Target, a bacterial YlxR family protein (residues unprefixed): MSRRQEKKAPIRTCLGCGKKAEKQHFARLVVVNGQIAVDSQCRIAGRGAYCCRQEQCFRVLLKKERKLARALRCESLQWPDDRASLMNNVIKTEL

Starting antibody Fv (heavy chain H: and light chain L:, each numbered sequentially): VH: QVQLVQSGAEVRKPGASVKVSCKASGDSFRDAVFSWVRQAPGQGLEWMGGILPFLKETNYAQAFQGRVTITANESTSTAYMELSSLRSEDTAIYYCARDDAWSPYLVYWGAGTLVTVSS VL: DIQMTQSPSTLSASIGDRVTITCRASEGISNYLAWYQQKPGKAPKLLIYKASKLQSGAPSRFSGSGSGTDFTLTISSLQPDDFATYYCQQTDSLPYTFGGGTKLEIK

The predicted pose of the binder on its target:
């Protein structure tokens, strides 16, 4: 039995709901200039945190702010003023 | 808007259990964290525990661990708190409170449910 | 559990006074702290979140400050409507504990 070798993305865990999947299935959150941002192309260096592309999972991160801060290695988090726009970036498909 | 309507006053004997309900109206029942906060006569606020219905995730304060059970029913938009092995010092007003969609802070509060434990 | 210690437990003040109430956490909580106002017979009402951010609808005479373990709530010019009990709550880690409260009374 012969199978073509497939490139496998690392497994990540959604910080909102705990789902485990390959990292491309998640939105990646990073800190840029002291603020949380979505790294839509997975190109920003540094610590990332991962979240399902679902509104409910993003809302959980807003409620577990210390857990998110620890994952990003920040003492505390700075959210952008327009958190609704940030949520929309989390849930949209990045292809 | 969001309203939290709690069940009526209860009287119980020591050793019994009580279950208080909190019916939520408005948006986002499954996405909100519902907390239970009690206040004994003339005393301060005491956080007992909470539930996030979306994940059925519960957390309890150490003082109530083993005696409190918090549940939620999404189909009726109702959260519940059950406190067992009641003692006279459990006489208090029990508040249901929830956060809003964008923060963990308790923005919405029910009117409270008086639970009296007496022999 | 993180313990929250408020002081004073009771404070007497006159209309127009500047009032400060303090809250100390038993361990560092960064700025994950809220302040609530409660009037007799009523449920608490959120005033300040994330240590210093004023909740929508709260009067601008209320302000919060602090980080780490030491926090203050300030009322810049006391009004009749402000006589109430004030509670801090940490939201850094579960369980989200309250302070013991500060009852603000008319002098």
């Amino acid at each position: 039995m012969s199978r073509r070798q497939e490139k496998k993305a690392p497994i990540r865990t959604c910080l909102g709901c705990g789902k485990k999947a390959e990292k491309q299935h998640f939105a990646r959150l990073v800190v840029v200039n002291g603020q949380i941002a979505v790294d839509s192309q997975c190109r920003i260096a540094g610590r990332g945190a991962y979240c399902c592309r679902q509104e409910q999972c993003f809302r959980v991160l807003l409620k577990k702010e210390r857990k998110l801060a620890r994952a990003l290695r920040c003492e505390s988090l700075q959210w952008p003023d327009d958190r609704a726009s940030l949520m929309n970036n989390v849930i949209k498909t990045e292809l | 808007q969001v309203q939290l309507v709690q069940s009526g006053a209860e009287v119980r004997k020591p050793g019994a259990s009580v279950k208080v309900s909190c019916k939520a109206s408005g948006d986002s029942f499954r996405d909100a964290v519902f907390s239970w906060v009690r206040q004994a006569p003339g005393q301060g606020l005491e956080w007992m525990g909470g539930i996030l219905p979306f994940l059925k995730e519960t957390n309890y304060a150490q003082a109530f661990q083993g005696r409190v059970t918090i549940t939620a029913n999404e189909s009726t938009s109702t959260a519940y708190m059950e406190l067992s092995s009641l003692r006279s010092e459990d006489t208090a007003i029990y508040y249901c409170a929830r956060d809003d969609a964008w923060s963990p802070y308790l923005v919405y509060w029910g009117a409270g449910t008086l639970v009296t434990v007496s022999s | 559990d993180i313990q929250m210690t408020q002081s004073p437990s009771t404070l007497s003040a006159s209309i127009g006074d500047r009032v400060t109430i303090t809250c100390r956490a038993s361990e560092g909580i960064s700025n994950y702290l809220a302040w609530y106002q409660q009037k007799p017979g009523k449920a608490p009402k959120l005033l300040i979140y994330k240590a210093s951010k004023l909740q929508s609808g709260a009067p601008s005479r209320f302000s919060g400050s602090g980080s780490g373990t030491d926090f203050t709530l300030t009322i810049s010019s006391l009004q009749p409507d402000d006589f109430a009990t004030y509670y801090c709550q940490q939201t850094d880690s579960l369980p989200y504990t309250f302070g013991g409260g500060t009852k603000l009374e008319i002098k």

Every structure and binding change here is a computational prediction, unconfirmed by measurement.

## Trial 1

Computed for H:L52V + H:D99E: much weaker binding than the starting design. H:L52 originally rests against V60, and H:D99 forms a salt bridge with K63. The variant has no reliable binding pose. Both swaps preserve chemistry but alter reach, so side-chain length may matter.

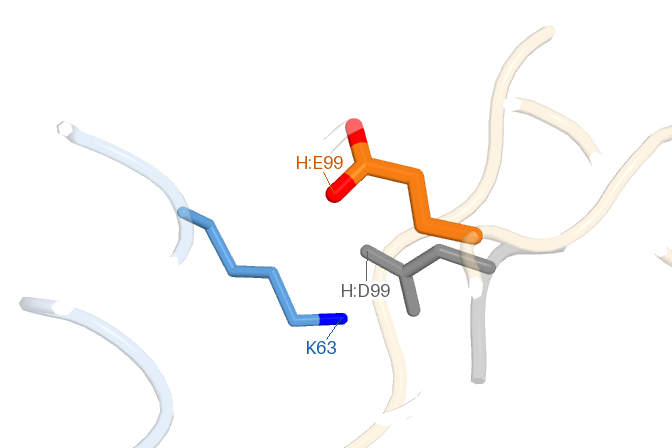
H:D99E beside K63, with the old side chain gray, the new one orange and target residues blue. Here and below, any dashes link polar atoms that lie close in one sampled model; only those that persist from model to model count as bonds in the text.

## Trial 2

Following H:F54Y + H:W102M + L:S30M, predicted binding is far weaker. H:F54 normally contacts Q56, C57 and V60, H:W102 nestles among R59, L62, R83, A84 and M87, and L:S30 only grazes the target. No dependable pose emerges. Trading the broad indole for flexible methionine is a plausible cause, though not isolated.

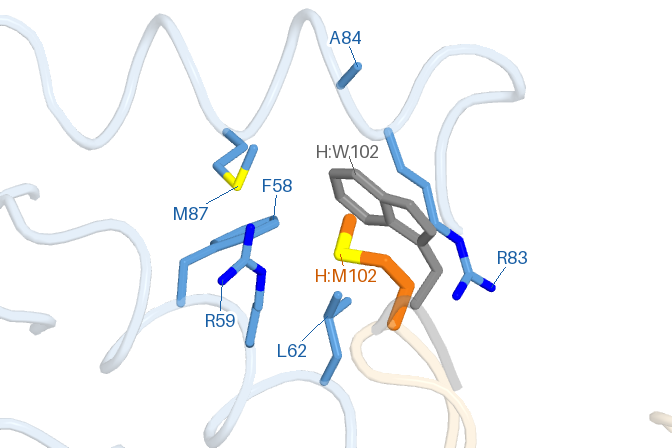
H:W102M among F58, R59, L62, R83, A84 and M87.

## Trial 3

With H:D31K + H:E57Q + L:D92N in place, modelled binding is far below the running best, with no trustworthy pose. Lysine relieves H:D31's like-charge pairing with E55 but brings positive charge toward R59. The amides remove the charges behind two salt bridges, H:E57 to K64 and L:D92 to R66.

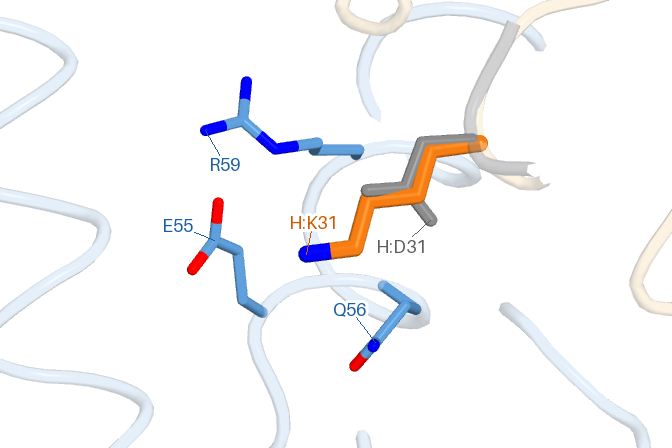
H:D31K near E55, Q56 and R59, with the variant laid onto the earlier pose.

## Trial 4

If H:D31S + H:E57Q is introduced, the predicted verdict is severe impairment. The pose is uncertain even with L:D92 intact and no lysine near R59. Suspicion falls on the lost charge opposite K64, although serine may contribute.

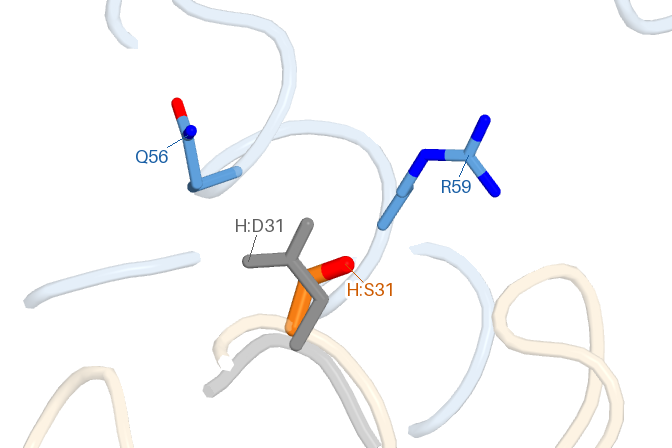
H:D31S beside Q56 and R59.

## Trial 5

H:L55V + H:D99L — predicted call: much worse. H:L55 originally reaches C17 in a target loop, which shorter valine may miss. Leucine at H:99 cannot form a salt bridge with K63. Without a credible pose, both explanations remain inferences.

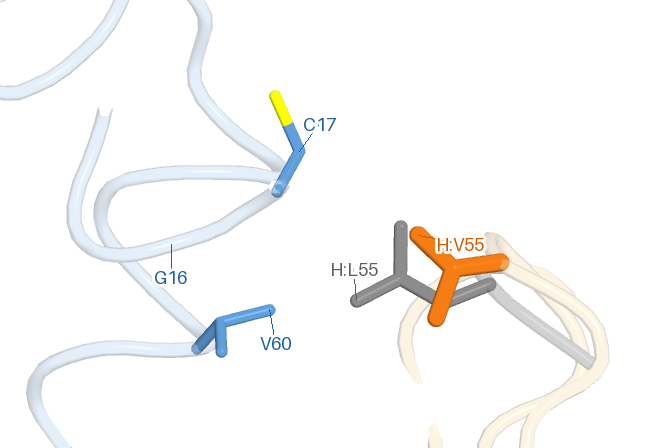
H:L55V near G16, C17 and V60, with the variant laid onto the earlier pose.

## Trial 6

Computed for L:Y32W + L:Y96S: much weaker binding, with no settled pose. L:Y32 normally hydrogen-bonds to E65 and touches S76, while L:Y96 just brushes K63. Tryptophan may crowd the first site, or serine may remove a ring that supports the binder's own loops.

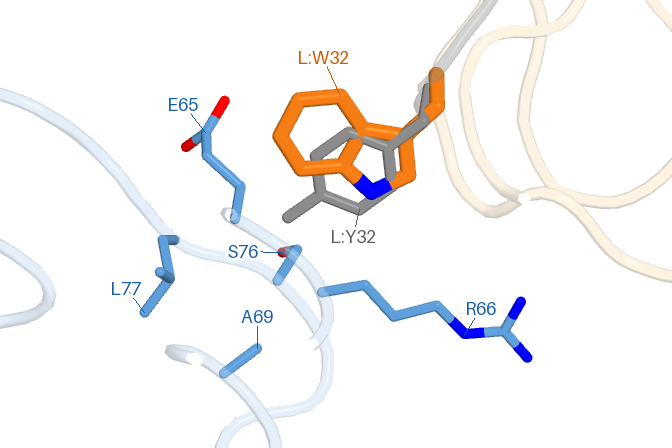
L:Y32W among E65, R66, A69, S76 and L77.

## Trial 7

Following H:W102F, the binder is predicted to bind more weakly. Phenylalanine keeps L62, R83, M87 and the backbone hydrogen bond to R83, but loses R59 and A84. Neighboring H:A101 loses its backbone bond to R59, while L:S30 gains a bond to E75's backbone. This lone swap suggests that the larger ring better spans the gap between the two target helices.

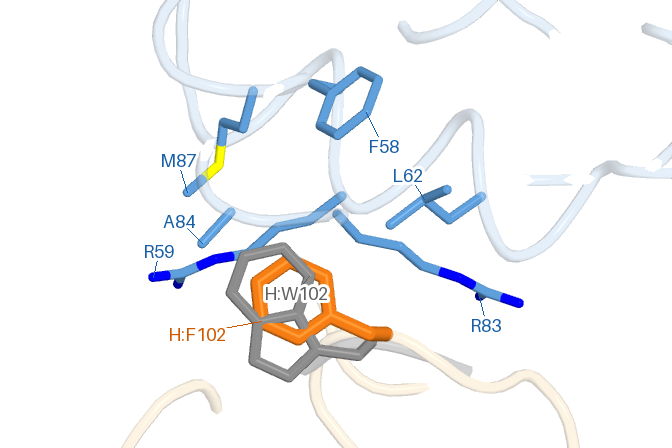
H:W102F among F58, R59, L62, R83, A84 and M87.

## Trial 8

With H:D31S + H:A101G + L:S30G in place, predicted binding is weaker than for the running best. H:S31 gives up Q56, keeps R59 and gains a backbone bond to K63. H:G101 retains the backbone bond to R59, and L:G30 only skims R66.

H:S103 gains a hydrogen bond to R83, but others disappear: H:D100 to K63, H:W102 to R83, and L:K50 to L77. Shrinking several side chains together may loosen the fit.

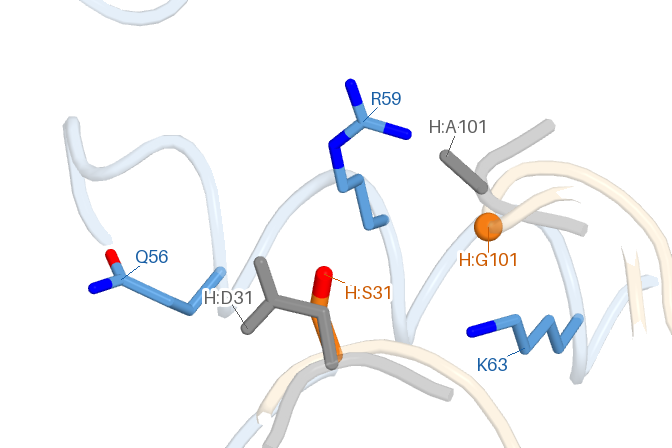
H:D31S and H:A101G near Q56, R59 and K63.

## Trial 9

If H:D99Q + H:A101V is introduced, the computed verdict is severe impairment, with no reliable pose. Glutamine removes the charge facing K63, and branched valine may crowd the backbone bond to R59. Three replacements of H:D99 have now fared badly, though always alongside another swap.

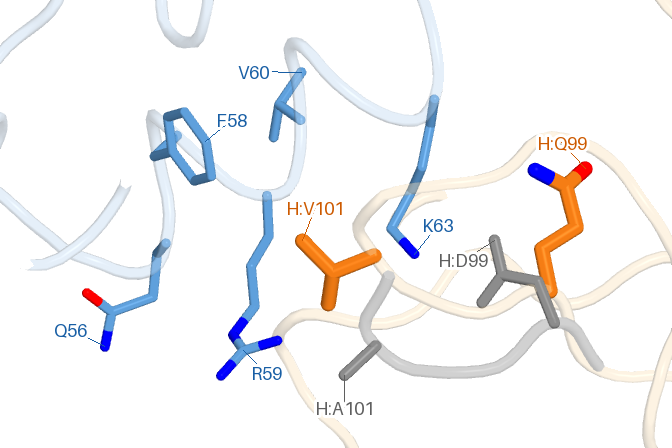
H:A101V and H:D99Q near Q56, F58, R59, V60 and K63, with the variant laid onto the earlier pose.

## Trial 10

H:D31T + L:S30V — predicted call: better. Threonine keeps contact with Q56 and R59 while removing the negative charge near E55. L:V30 sits against E75, where serine scarcely reached, although H:F54 loses C57. Less repulsion and fuller contact could each help. Both swaps enter the running best.

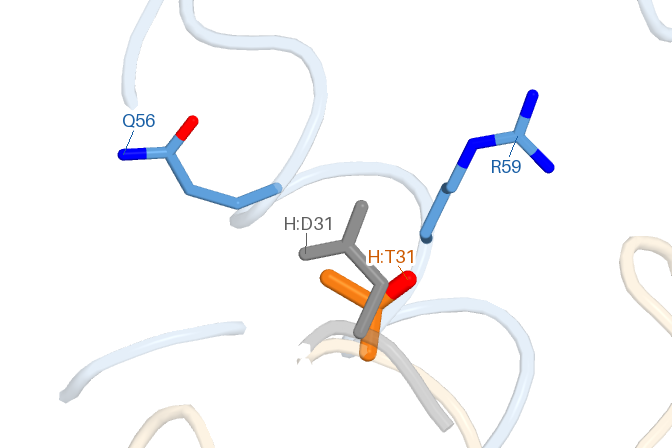
H:D31T beside Q56 and R59.

## Trial 11

Computed for H:F54Y: essentially unaltered binding. Either ring lies against Q56 and V60, and the hydroxyl finds no partner. This makes H:F54Y an unlikely culprit in trial 2. The running best keeps phenylalanine.

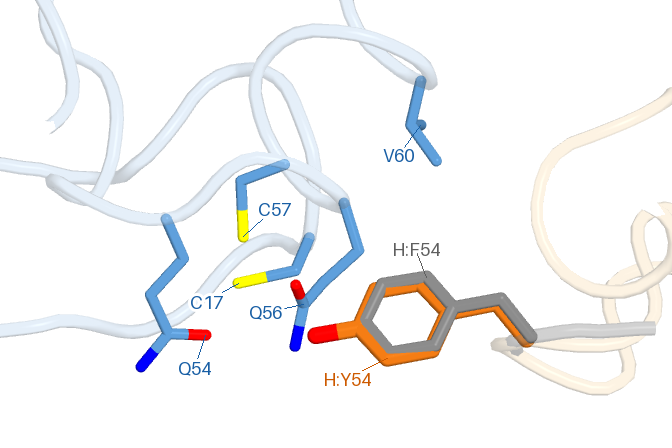
H:F54Y near C17, Q54, Q56, C57 and V60.

## Trial 12

Following H:W102F + L:V30G, modelled binding is weaker. Phenylalanine touches L62 but again loses R59, and H:A101 again loses its bond to that residue. Glycine gives up E75. H:F54 regains C57, but H:V33 and H:P104 leave K63. The result agrees with trial 7, though glycine may share the cost.

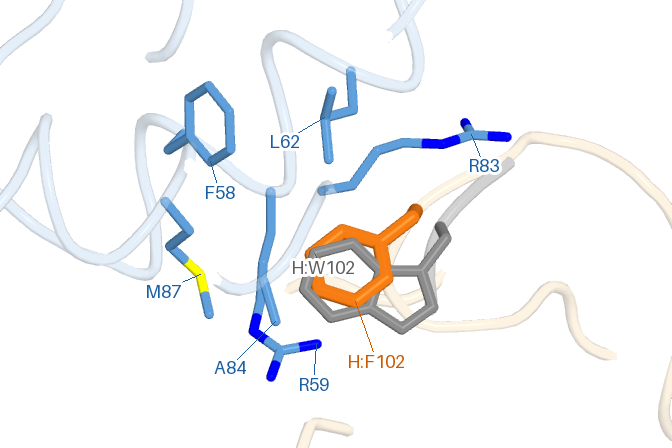
H:W102F among F58, R59, L62, R83, A84 and M87.

## Trial 13

With H:T31I + H:E57Q in place, expected binding is weaker than for the running best. Isoleucine keeps Q56 and R59 and adds a backbone bond to K63, but glutamine loses the K64 salt bridge without finding another partner. The backbone bonds from H:D100 to K63 and H:W102 to R83 also go, as does L:V30's contact with E75. Every variant carrying H:E57Q has fared worse, suggesting that this charge matters.

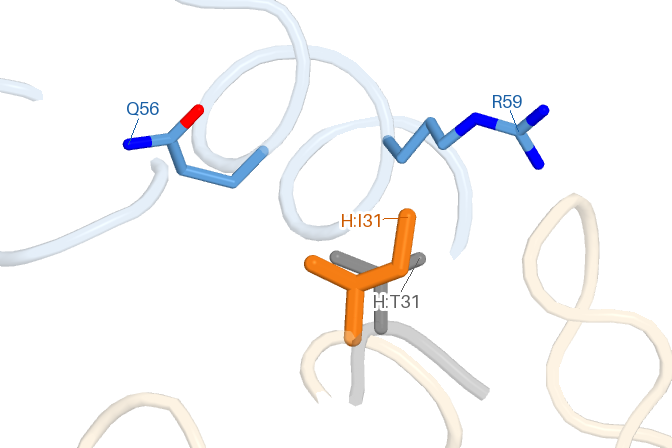
H:T31I beside Q56 and R59.

## Trial 14

If L:V30R + L:K50N is introduced, the predicted verdict is impairment. L:K50 normally forms a salt bridge with E65 and a hydrogen bond to L77's backbone, and asparagine keeps neither. L:R30 leaves E75 and pairs with E65, but lies near like-charged R66.

L:Y32 gains a bond to E65, while H:A101 loses its bond to R59, and H:V33 and H:P104 leave K63. A salt bridge from a new position apparently cannot offset these losses.

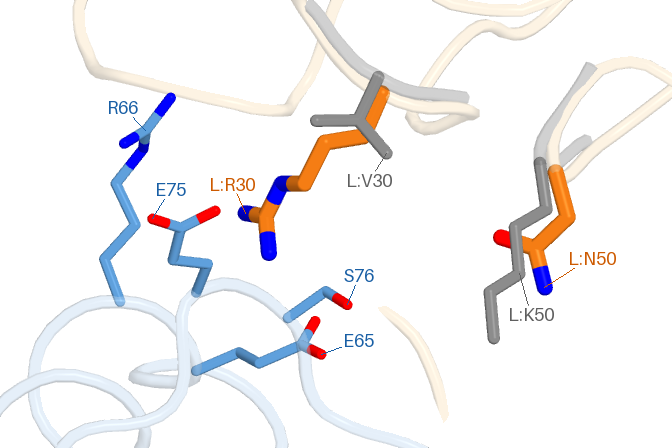
L:V30R and L:K50N near E65, R66, E75 and S76, with the old binder laid onto the new pose.

## Trial 15

H:V33I + H:A101G + L:N31D — predicted call: better. Isoleucine keeps the K63 contact with a larger nonpolar surface, and glycine preserves the R59 bond, which needs no side chain. L:D31 hydrogen-bonds to S76, which asparagine only grazed.

H:R30 gains a bond to Q56, L:K50 gains one to S76, and H:F54 regains C57. These gains seem to outweigh losing H:D100's bond to K63 and L:K50's salt bridge with E65. All three swaps are carried forward, with the credit unresolved.

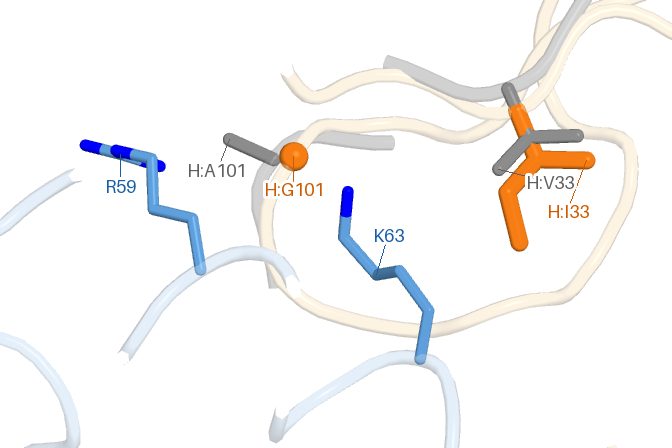
H:A101G and H:V33I near R59 and K63.

## Trial 16

Computed for H:W102F + H:S103D + L:K50Y: much weaker binding, with no dependable pose. The smaller ring at H:102 is already a known cost. Tyrosine removes the amine that bonds to S76 and L77, and aspartate may be poorly accommodated where H:S103 lightly touches L62, K63 and R83.

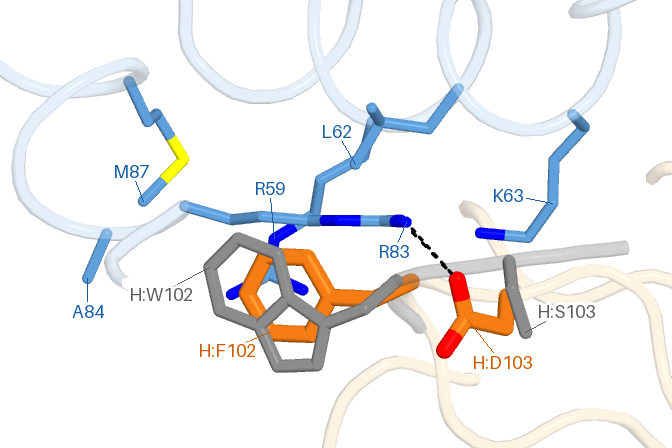
H:W102F and H:S103D near R59, L62, K63, R83, A84 and M87.

## Trial 17

Following H:P104E, the binder is predicted to bind more strongly, and the swap joins the running best. Glutamate touches K63 as proline did, without forming a salt bridge. L:K50 recovers its bridge with E65, while H:T31 loses R59 and H:F54 loses C57. Negative charge near a lysine-rich surface or a freer loop may help, but the contacts do not settle why.

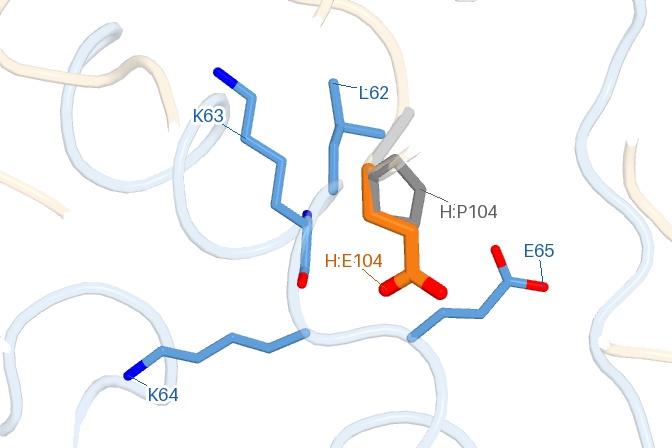
H:P104E near L62, K63, K64 and E65.

## Trial 18

With H:L52G + L:D31E + L:Y32F in place, predicted binding is far weaker than for the running best, and the pose changes. H:G52 loses V60 and only brushes E55, L:E31 loses the S76 bond, and L:F32 moves from E65 and R66 to K63 and K64. Removing leucine's nonpolar bulk may let the binder slide, though any of the swaps could contribute.

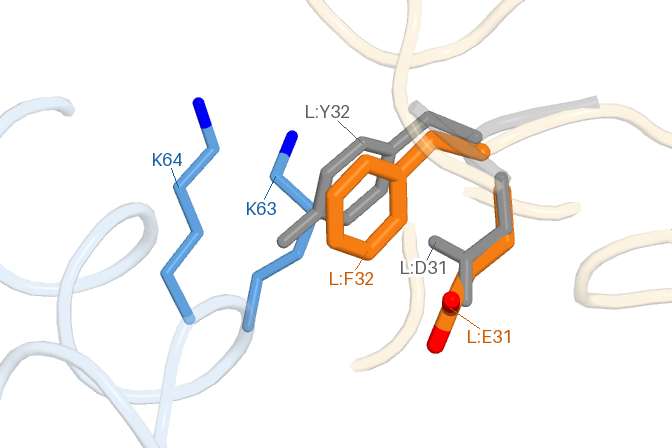
L:Y32F and L:D31E with K63 and K64, the old binder laid onto the new pose.

## What this target wants

The overall best comes from trial 17 and carries H:D31T + H:V33I + H:A101G + H:P104E + L:S30V + L:N31D. Its modelled interface is confident, and its predicted binding is far stronger than the starting design's.

Final sequence: VH: QVQLVQSGAEVRKPGASVKVSCKASGDSFRTAIFSWVRQAPGQGLEWMGGILPFLKETNYAQAFQGRVTITANESTSTAYMELSSLRSEDTAIYYCARDDGWSEYLVYWGAGTLVTVSS VL: DIQMTQSPSTLSASIGDRVTITCRASEGIVDYLAWYQQKPGKAPKLLIYKASKLQSGAPSRFSGSGSGTDFTLTISSLQPDDFATYYCQQTDSLPYTFGGGTKLEIK

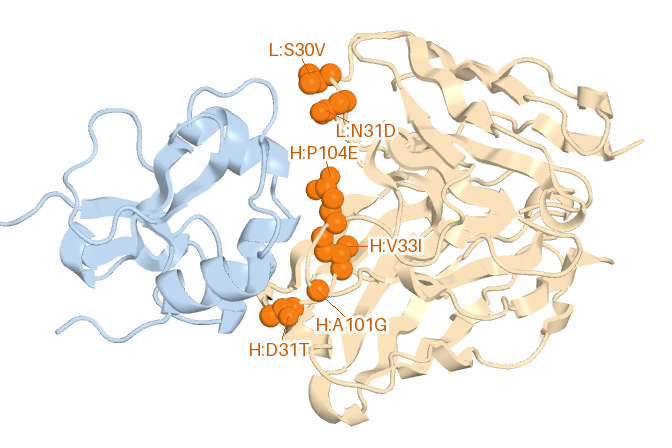
The final complex, with the target pale blue, the binder pale orange and side chains differing from the start as orange spheres.

The predictions favor tryptophan at H:102, spanning R59, L62, R83, A84 and M87, and nonpolar cover over V60 and C17 from H:L52, H:L55 and either phenylalanine or tyrosine at H:54. They favor acids facing the target's basic residues: H:D99 and H:E104 at K63, H:E57 at K64, and L:D92 at R66. L:K50 supplies the opposite charge for E65 and also bonds to S76 and L77, while L:Y32 rests against E65 and R66.

Around this core, the favored combination is neutral threonine at H:31, isoleucine at H:33, glycine at H:101, valine at L:30 and aspartate at L:31. The predictions argue against shrinking H:W102 or the leucines, neutralizing salt-bridge partners, and lengthening H:D99 or L:D31. Only the swaps at H:54, H:102 and H:104 are tested alone, so the other preferences are less certain.